Engineer: The target is the [ribosomal protein bS18]-alanine N-acetyltransferase of Acetobacter, and the site spans helix, strand and loop residues.

The target sequence is: MSASQDITEAGPEFCEVYAAIHAESFEGSERWSASAFRSFLEMPRTLSLIASQDNEPTGFILARLAGDEAEILTLAVSRTFRRRGVAMALLRALRNRLENLNTTQLFLEVSARNEPAKALYLAADFEKIGTRPRYYADGSDADIMIWMT

The starting minibinder, 92 residues long, is: NKEIKRLENELDKLEFRLEYVIIFWYNNIENFEEERAAIEKAIAEGKDKEALEEELEELKEKFERGQEGLVEQMADLKEQIEEVKEELAEAQ

Co-folded model of the target and the binder:
């Protein structure tokens, strides 16, 4: 666990921060606007956590809850804080919250081409369970990964 | 009562997916407008007009295909939602 990360639940007031951090990793049609983040953060049954270090946002994770299942919708870490365990800290914090809610399955979809993200999720004990062919606009596949309690 | 619970869960998932698709339909418009404005600004600043006009045309085509796909998904999801609502009404 990173002792330097303060991880808290986040509401719609963070939509601009989320969009700014997200834009550092995603471009073009893959980028989520502040309006999109506001819409998700206002929805019922969504859960989002923001990581901070000395009151500076370092990353976030956004998930949807459905019964005993949850889905990671997106995860992003600020460029200057990458490779410092922020993403792993967010994943662990999310899973701790989900265990307290009796969620048994957490899944996500990630581009088959996104090797760094796939490596992160594998290191976090996610397993690939399938593929959605030609899911993204560039024709690339989405790998479906799951973590089970 | 298990069938009603199953149908309620299915409806919840479908309704979320519909809202997700609607959010990204709007998101794509926002992203397209920003990208178009950036290309048009570069043209106005005297940069490589012919290359940028080709880039703009490709952007428009990609955007139009993306929006058509999302509209098709919305229509399909709306139909599935209606079917589940009918099943739920019959089960109650």
């Amino acid at each position: 666990m990173s002792a330097s990360q303060d991880i808290t639940e986040a509401g719609p007031e963070f939509c601009e921060v989320y969009a700014a951090i997200h834009a550092e990793s995603f471009e073009g049609s893959e980028r989520w606007s502040a309006s999109a983040f506001r819409s998700f953060l206002e929805m019922p049954r969504t859960l989002s956590l923001i990581a901070s270090q000395d009151n500076e946002p370092t990353g976030f994770i956004l998930a949807r809850l459905a019964g005993d299942e949850a889905e990671i919708l997106t995860l992003a870490v600020s460029r200057t804080f990458r490779r410092r365990g922020v993403a792993m800290a967010l994943l662990r914090a999310l899973r701790n919250r989900l265990e307290n809610l009796n969620t048994t399955q957490l899944f996500l979809e990630v581009s088959a081409r996104n090797e760094p993200a796939k490596a992160l999720y594998l290191a976090a004990d996610f397993e690939k369970i399938g593929t959605r062919p030609r899911y993204y606009a560039d024709g690339s596949d989405a790998d479906i990964m799951i973590w089970m309690t | 009562n298990k069938e009603i619970k199953r149908l309620e869960n299915e409806l919840d998932k479908l309704e979320f997916r519909l809202e997700y698709v609607i959010i990204f339909w709007y998101n794509n418009i926002e992203n397209f407008e920003e990208e178009r404005a950036a290309i048009e600004k570069a043209i106005a600043e005297g940069k490589d007009k012919e290359a940028l006009e080709e880039e703009l045309e490709e952007l428009k085509e990609k955007f139009e295909r993306g929006q058509e796909g999302l509209v098709e998904q919305m229509a399909d999801l709306k139909e599935q939602i209606e079917e589940v609502k009918e099943e739920l009404a019959e089960a109650q």

Analyst: The binder's first helix lies across the target's hydrophobic Trp32, Phe40, Met43 and Leu73, with the target's Arg45 and Glu69 at one end and its Arg31 loop at the other. All structures and shifts in binding here are computed, and none is confirmed by measurement.

Engineer: Does tyrosine in place of Phe16, with glycine in place of Ile23, compromise binding relative to the start?

Analyst: Yes, predicted binding falls sharply. Phe16 rests against the target's Met43, Arg64 and Leu73, and Ile23 against its Ala36, Ser39 and Phe40. This design cannot be placed reliably, so its contacts are unknown. Burying a hydroxyl could be costly, as could glycine's missing side chain and poor helix formation.

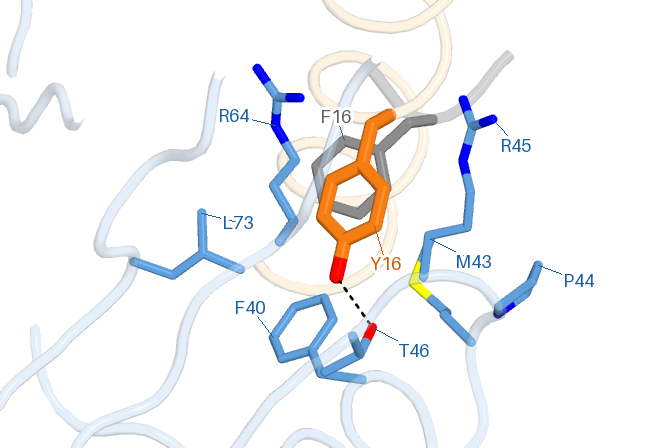
Tyrosine (orange) in place of Phe16 (gray), with target residues including Met43, Arg64 and Leu73 in blue. Each close-up shows one of several predicted models, with close polar atoms joined by dashes; the discussion ignores those that don't recur across predictions.

Engineer: Can valine in place of Gly66 be regarded as beneficial?

Analyst: No, it is predicted to be inconsequential. Neither residue, on the binder's second helix, keeps a steady hold on the target. The start remains the current lead.

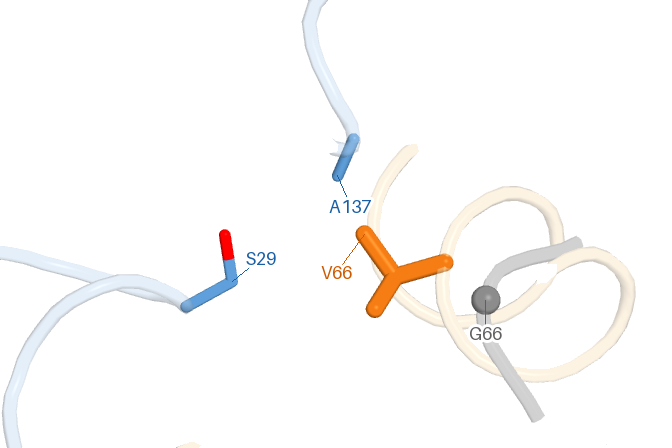
Valine in place of Gly66, with target Ser29 and Ala137.

Engineer: What verdict would you give methionine in place of Phe24?

Analyst: Favourable; predicted binding goes up, and this becomes the current lead. Methionine keeps the ring's contacts with target Trp32 and Phe40, and the binder's Tyr20 now reaches Trp32 too. A flexible side chain may let these aromatics settle together better.

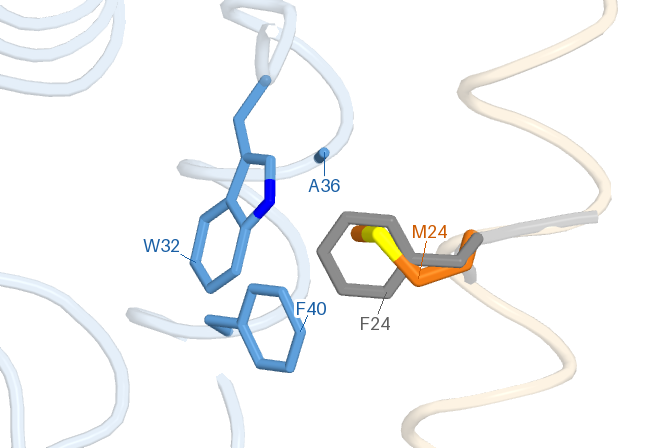
Methionine in place of Phe24, with target Trp32, Ala36 and Phe40.

Engineer: What happens if we go with methionine in place of Ile23 and leucine in place of Met24?

Analyst: Modelled binding gets much weaker. Position 23 keeps target Ser39 and Phe40 but loses Ala36, while position 24 keeps Trp32 but loses Phe40. Both stay hydrophobic, which suggests that shape matters here.

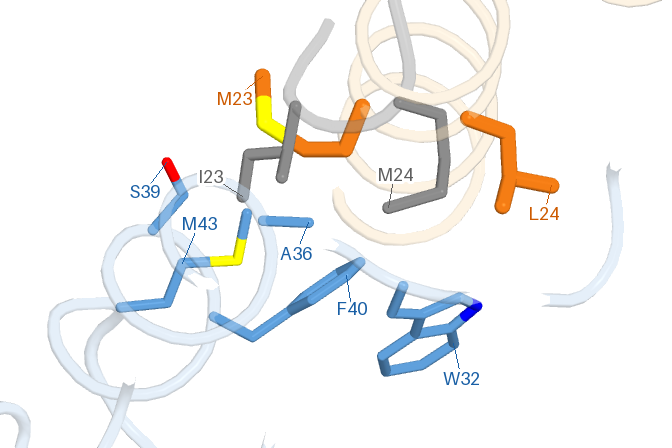
Methionine in place of Ile23 and leucine in place of Met24, with target Trp32, Ala36 and Phe40.

Engineer: Does tryptophan in place of Glu19, with isoleucine in place of Tyr20, compromise binding?

Analyst: Yes, severely, in the prediction. Tryptophan meets target Met43 as glutamate does, but isoleucine touches only target Phe40, where tyrosine also reaches Trp32. Either that shorter reach or tryptophan's bulk could be responsible.

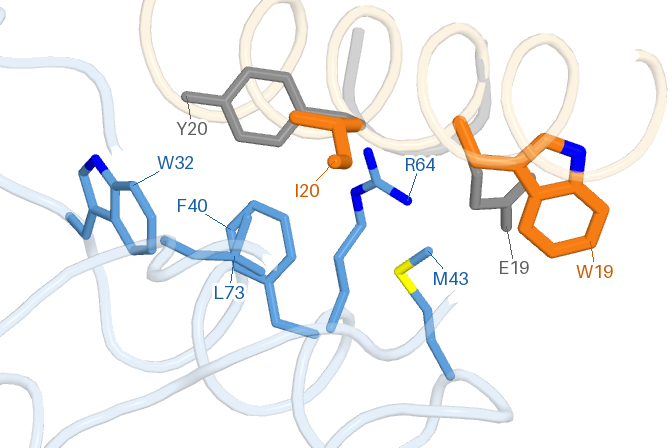
Tryptophan in place of Glu19 and isoleucine in place of Tyr20, with target Trp32, Phe40 and Met43.

Engineer: Is arginine in place of both Lys13 and Ile23 beneficial?

Analyst: No, it is predicted to be highly detrimental. Lys13 only grazes target Arg64 here, whereas Arg13 sits near the like charge of target Arg132. Arg23 hydrogen-bonds to target Ser39 but leaves Ala36 and lies against the nonpolar Phe40 and Met43. The binder's Arg17 gains target Tyr135, while its Glu19 loses Met43. Either new arginine may be poorly accommodated.

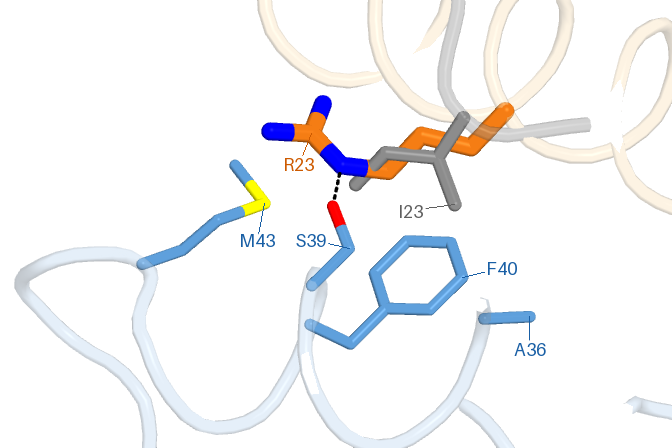
Arginine in place of Ile23, with target Ser39, Phe40 and Met43.

Engineer: What is your verdict on tryptophan in place of Phe16, with serine in place of Asn27?

Analyst: Unfavourable; computed binding goes down. Tryptophan keeps phenylalanine's partners and adds target Phe40. Serine retains the hydrogen bonds to target Ser33 but loses Ala36 and the Arg31 backbone. The binder's Asn31 trades its bond to target Gly28 for packing against Arg31, which also pairs with the binder's Glu35. This design alone cannot assign the blame.

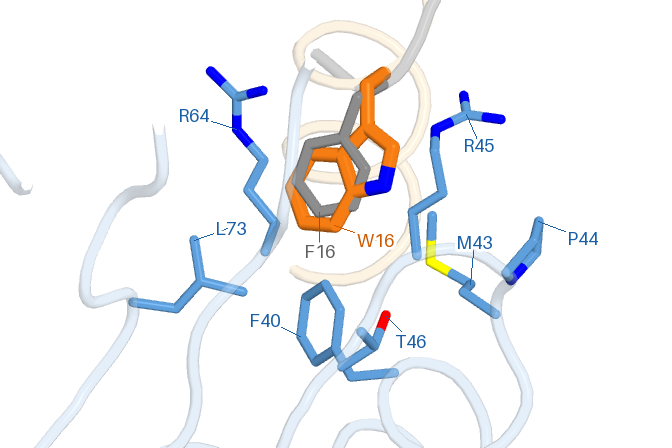
Tryptophan in place of Phe16, with target Phe40, Met43, Arg64 and Leu73.

Engineer: What happens with glutamate in place of Lys5?

Analyst: Nothing really; predicted binding is roughly unchanged. This position, early in the first helix, has no lasting target contact with either charge.

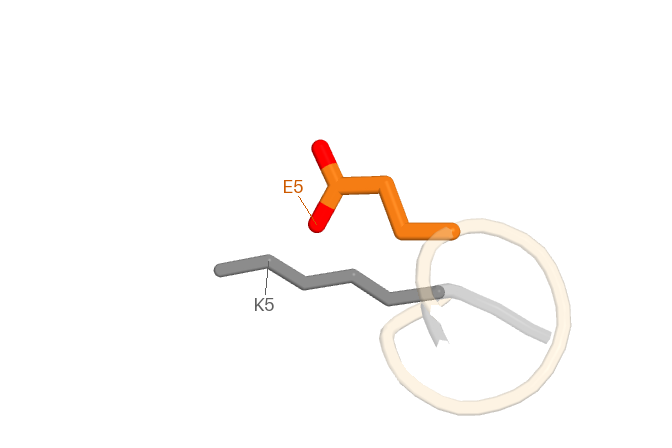
Glutamate in place of Lys5, with no target residue close enough to draw.

Engineer: Does serine in place of Asn27, with alanine in place of Val71, compromise binding?

Analyst: No, it is predicted to match the current lead. Position 71, on the second helix, stays off the target. Serine again holds only target Ser33, and the binder's Asn31 loses target Gly28. New packing may compensate: Asn31 against target Arg31 and Ser33, and the binder's Asn28 against target Ser29.

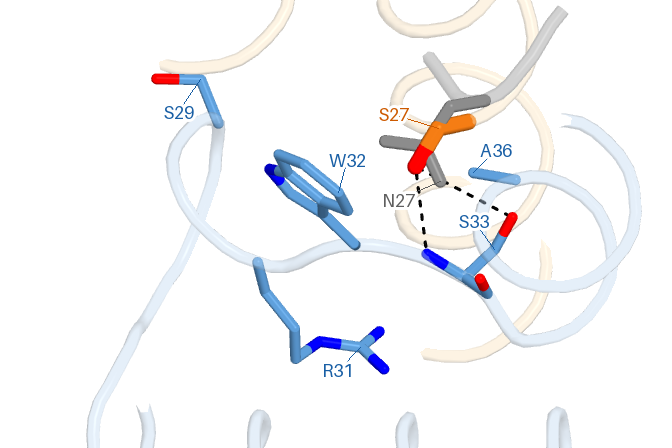
Serine in place of Asn27, with target Ser29, Arg31 and Ser33.

Engineer: Can serine in place of Asn27 be considered beneficial by itself?

Analyst: No, its computed effect is inconsequential. The loop contacts rearrange just as they do alongside Trp16, which points to tryptophan as the cause of that earlier drop, perhaps through crowding. The current lead keeps Asn27.

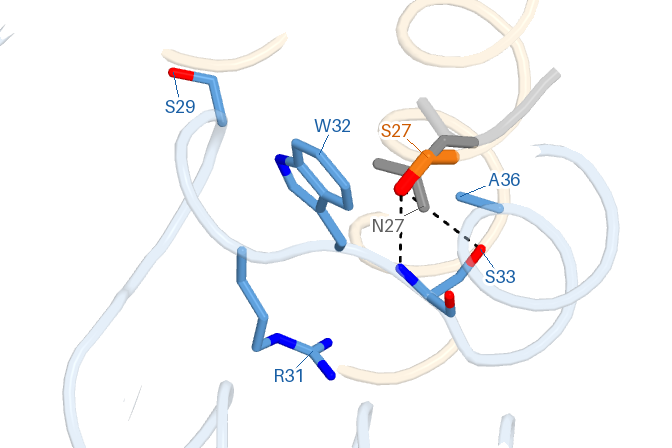
Serine in place of Asn27, with target Arg31, Ser33 and Ala36.

Engineer: How would you judge glutamine in place of Glu19, with aspartate in place of Glu35?

Analyst: Favourably; predicted binding goes up, and both enter the current lead. Glutamine stays against target Met43 without carrying a charge. Where Glu35 only brushes target Gly28, aspartate forms a salt bridge with Arg31, and the binder's Asn31 also settles against that arginine. Either change could supply the gain.

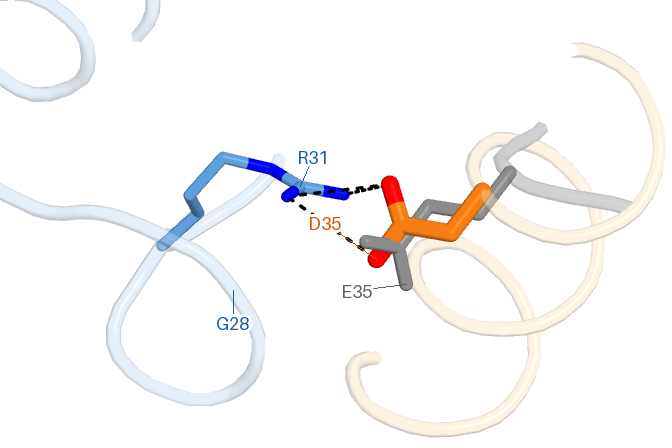
Aspartate in place of Glu35, with target Gly28 and Arg31.

Engineer: What happens with phenylalanine in place of Arg17 and histidine in place of Asp35?

Analyst: Binding is expected to weaken. Position 17 swaps a glancing contact with target Tyr135 for one with Glu71. Histidine loses the salt bridge to target Arg31, and the binder's Asn31 stops packing there. Losing the acid is a plausible cause, though it isn't isolated.

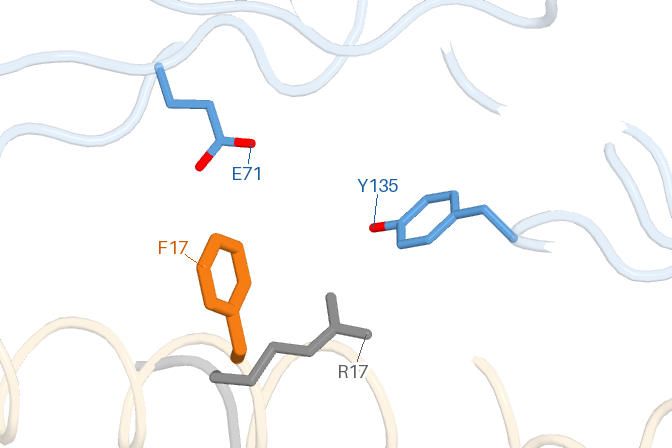
Phenylalanine in place of Arg17, with target Glu71 and Tyr135.

Engineer: Does valine in place of Asn27, with histidine in place of Asn28, compromise binding?

Analyst: Yes, the predicted loss is large. Valine leans on target Trp32, but its side chain cannot replace asparagine's hydrogen bonds to Arg31 and Ser33. The binder's Met24 also loses target Phe40, and its Glu30 loses target Ser35. Position 28 just skims target Ser29 either way, making valine the likelier cause.

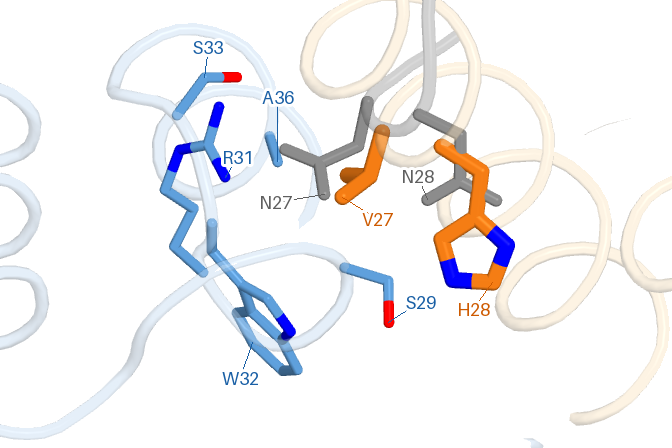
Valine in place of Asn27 and histidine in place of Asn28, with target Ser29, Trp32 and Ser33.

Engineer: Is aspartate in place of Lys13, with isoleucine in place of Gln19, beneficial?

Analyst: No, the pair is modelled as inconsequential. Position 13 switches its salt bridge from target Glu69 to Arg64, and isoleucine still meets target Met43. Meanwhile the binder's Asp12 loses target Arg45, and its Arg17 approaches the positive Arg64. These effects may cancel.

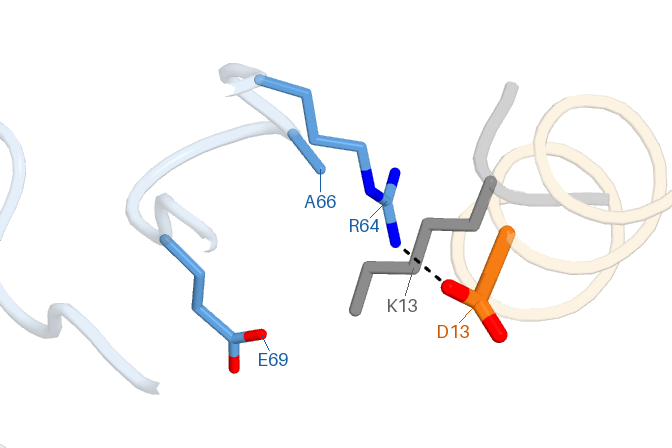
Aspartate in place of Lys13, with target Arg64, Ala66 and Glu69.

Engineer: What verdict would you give glycine in place of Lys62?

Analyst: Neutral; predicted binding is flat. This second-helix lysine hardly reaches target Ser29 and Ala137, so glycine has little contact to give up.

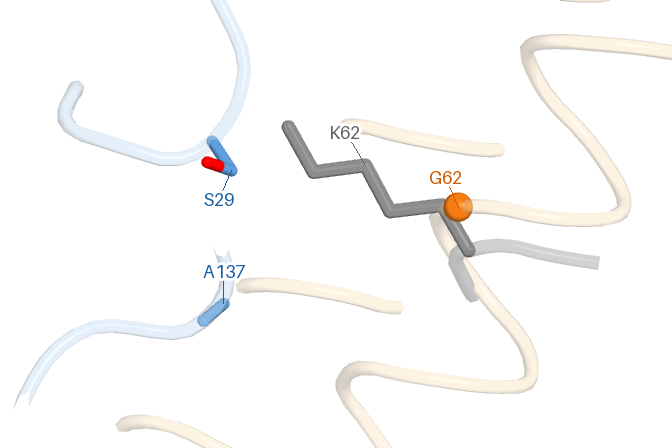
Glycine in place of Lys62, with target Ser29 and Ala137.

Engineer: What happens if we go with threonine in place of Asn31 and valine in place of Gly66?

Analyst: Predicted binding improves, and both join the current lead. Threonine gives up the hydrogen bonds to target Gly28 and Arg31 but still rests on Arg31, while the binder's Asn27 gains a bond to the target's Ser29 backbone. Valine lightly touches target Ser29 and Ala137. Its neutral result on the starting design hints that threonine matters more, but the contacts don't clearly explain the gain.

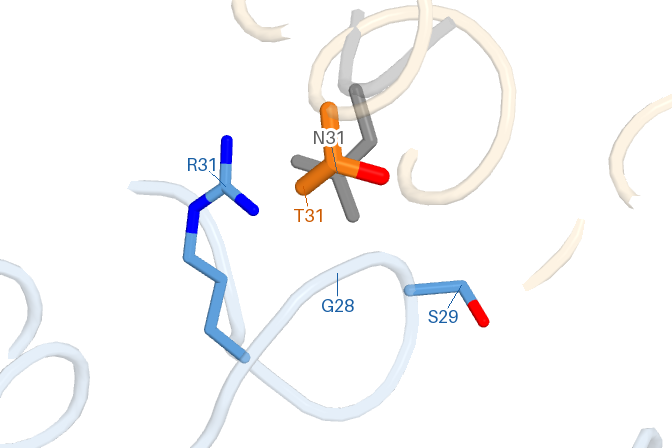
Threonine in place of Asn31, with target Gly28, Ser29 and Arg31.

Engineer: Does aspartate in place of Glu34, with threonine in place of Val66, compromise binding?

Analyst: No, it is computed to match the current lead, which stays as it is. The shorter acid loses its salt bridge to target Arg31, perhaps tolerably because the binder's Asp35 remains. Threonine keeps valine's faint contacts.

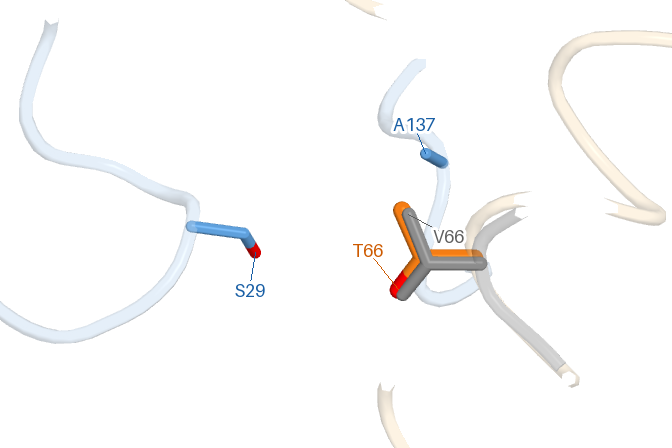
Threonine in place of Val66, with target Ser29 and Ala137.

Engineer: Which design is best overall?

Analyst: The one carrying Gln19, Met24, Thr31, Asp35 and Val66, predicted to bind far better than the start.

Its sequence is: NKEIKRLENELDKLEFRLQYVIIMWYNNIETFEEDRAAIEKAIAEGKDKEALEEELEELKEKFERVQEGLVEQMADLKEQIEEVKEELAEAQ

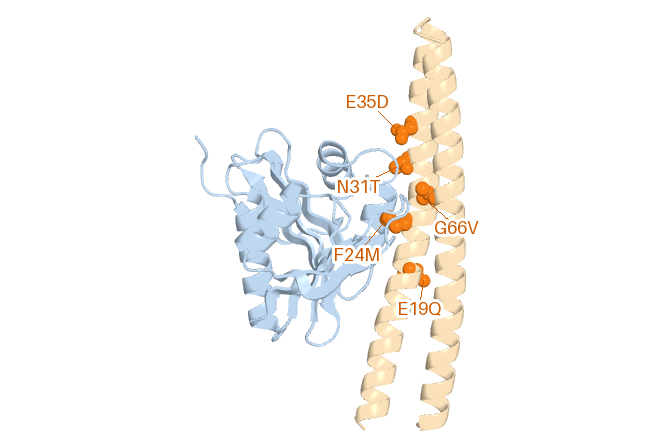
The final complex, with the target pale blue, the binder pale orange and side chains that differ from the start as orange spheres.

Engineer: So what does this target want from a binder?

Analyst: The predictions favour a closely fitted hydrophobic face on the first helix: Phe16 against target Met43, Arg64 and Leu73, Tyr20 and a flexible Met24 against target Trp32 and Phe40, and Ile23 against target Ala36, Ser39 and Phe40. Position 19 appears to accept glutamine or isoleucine.

Along the target's loop, they favour a hydrogen-bonding residue at binder position 27, asparagine or serine, for target Ser33, with the binder's Thr31 and an acid at 35 facing target Arg31. The salt bridges from binder positions 12, 13 and 34 seem more negotiable, and positions 5, 62 and 71 tolerate the changes tried.

Judging mostly from paired changes, they disfavour larger rings at 16, isoleucine at 20, glycine, methionine or arginine at 23, leucine at 24, a nonpolar residue at 27 and losing the acid at 35.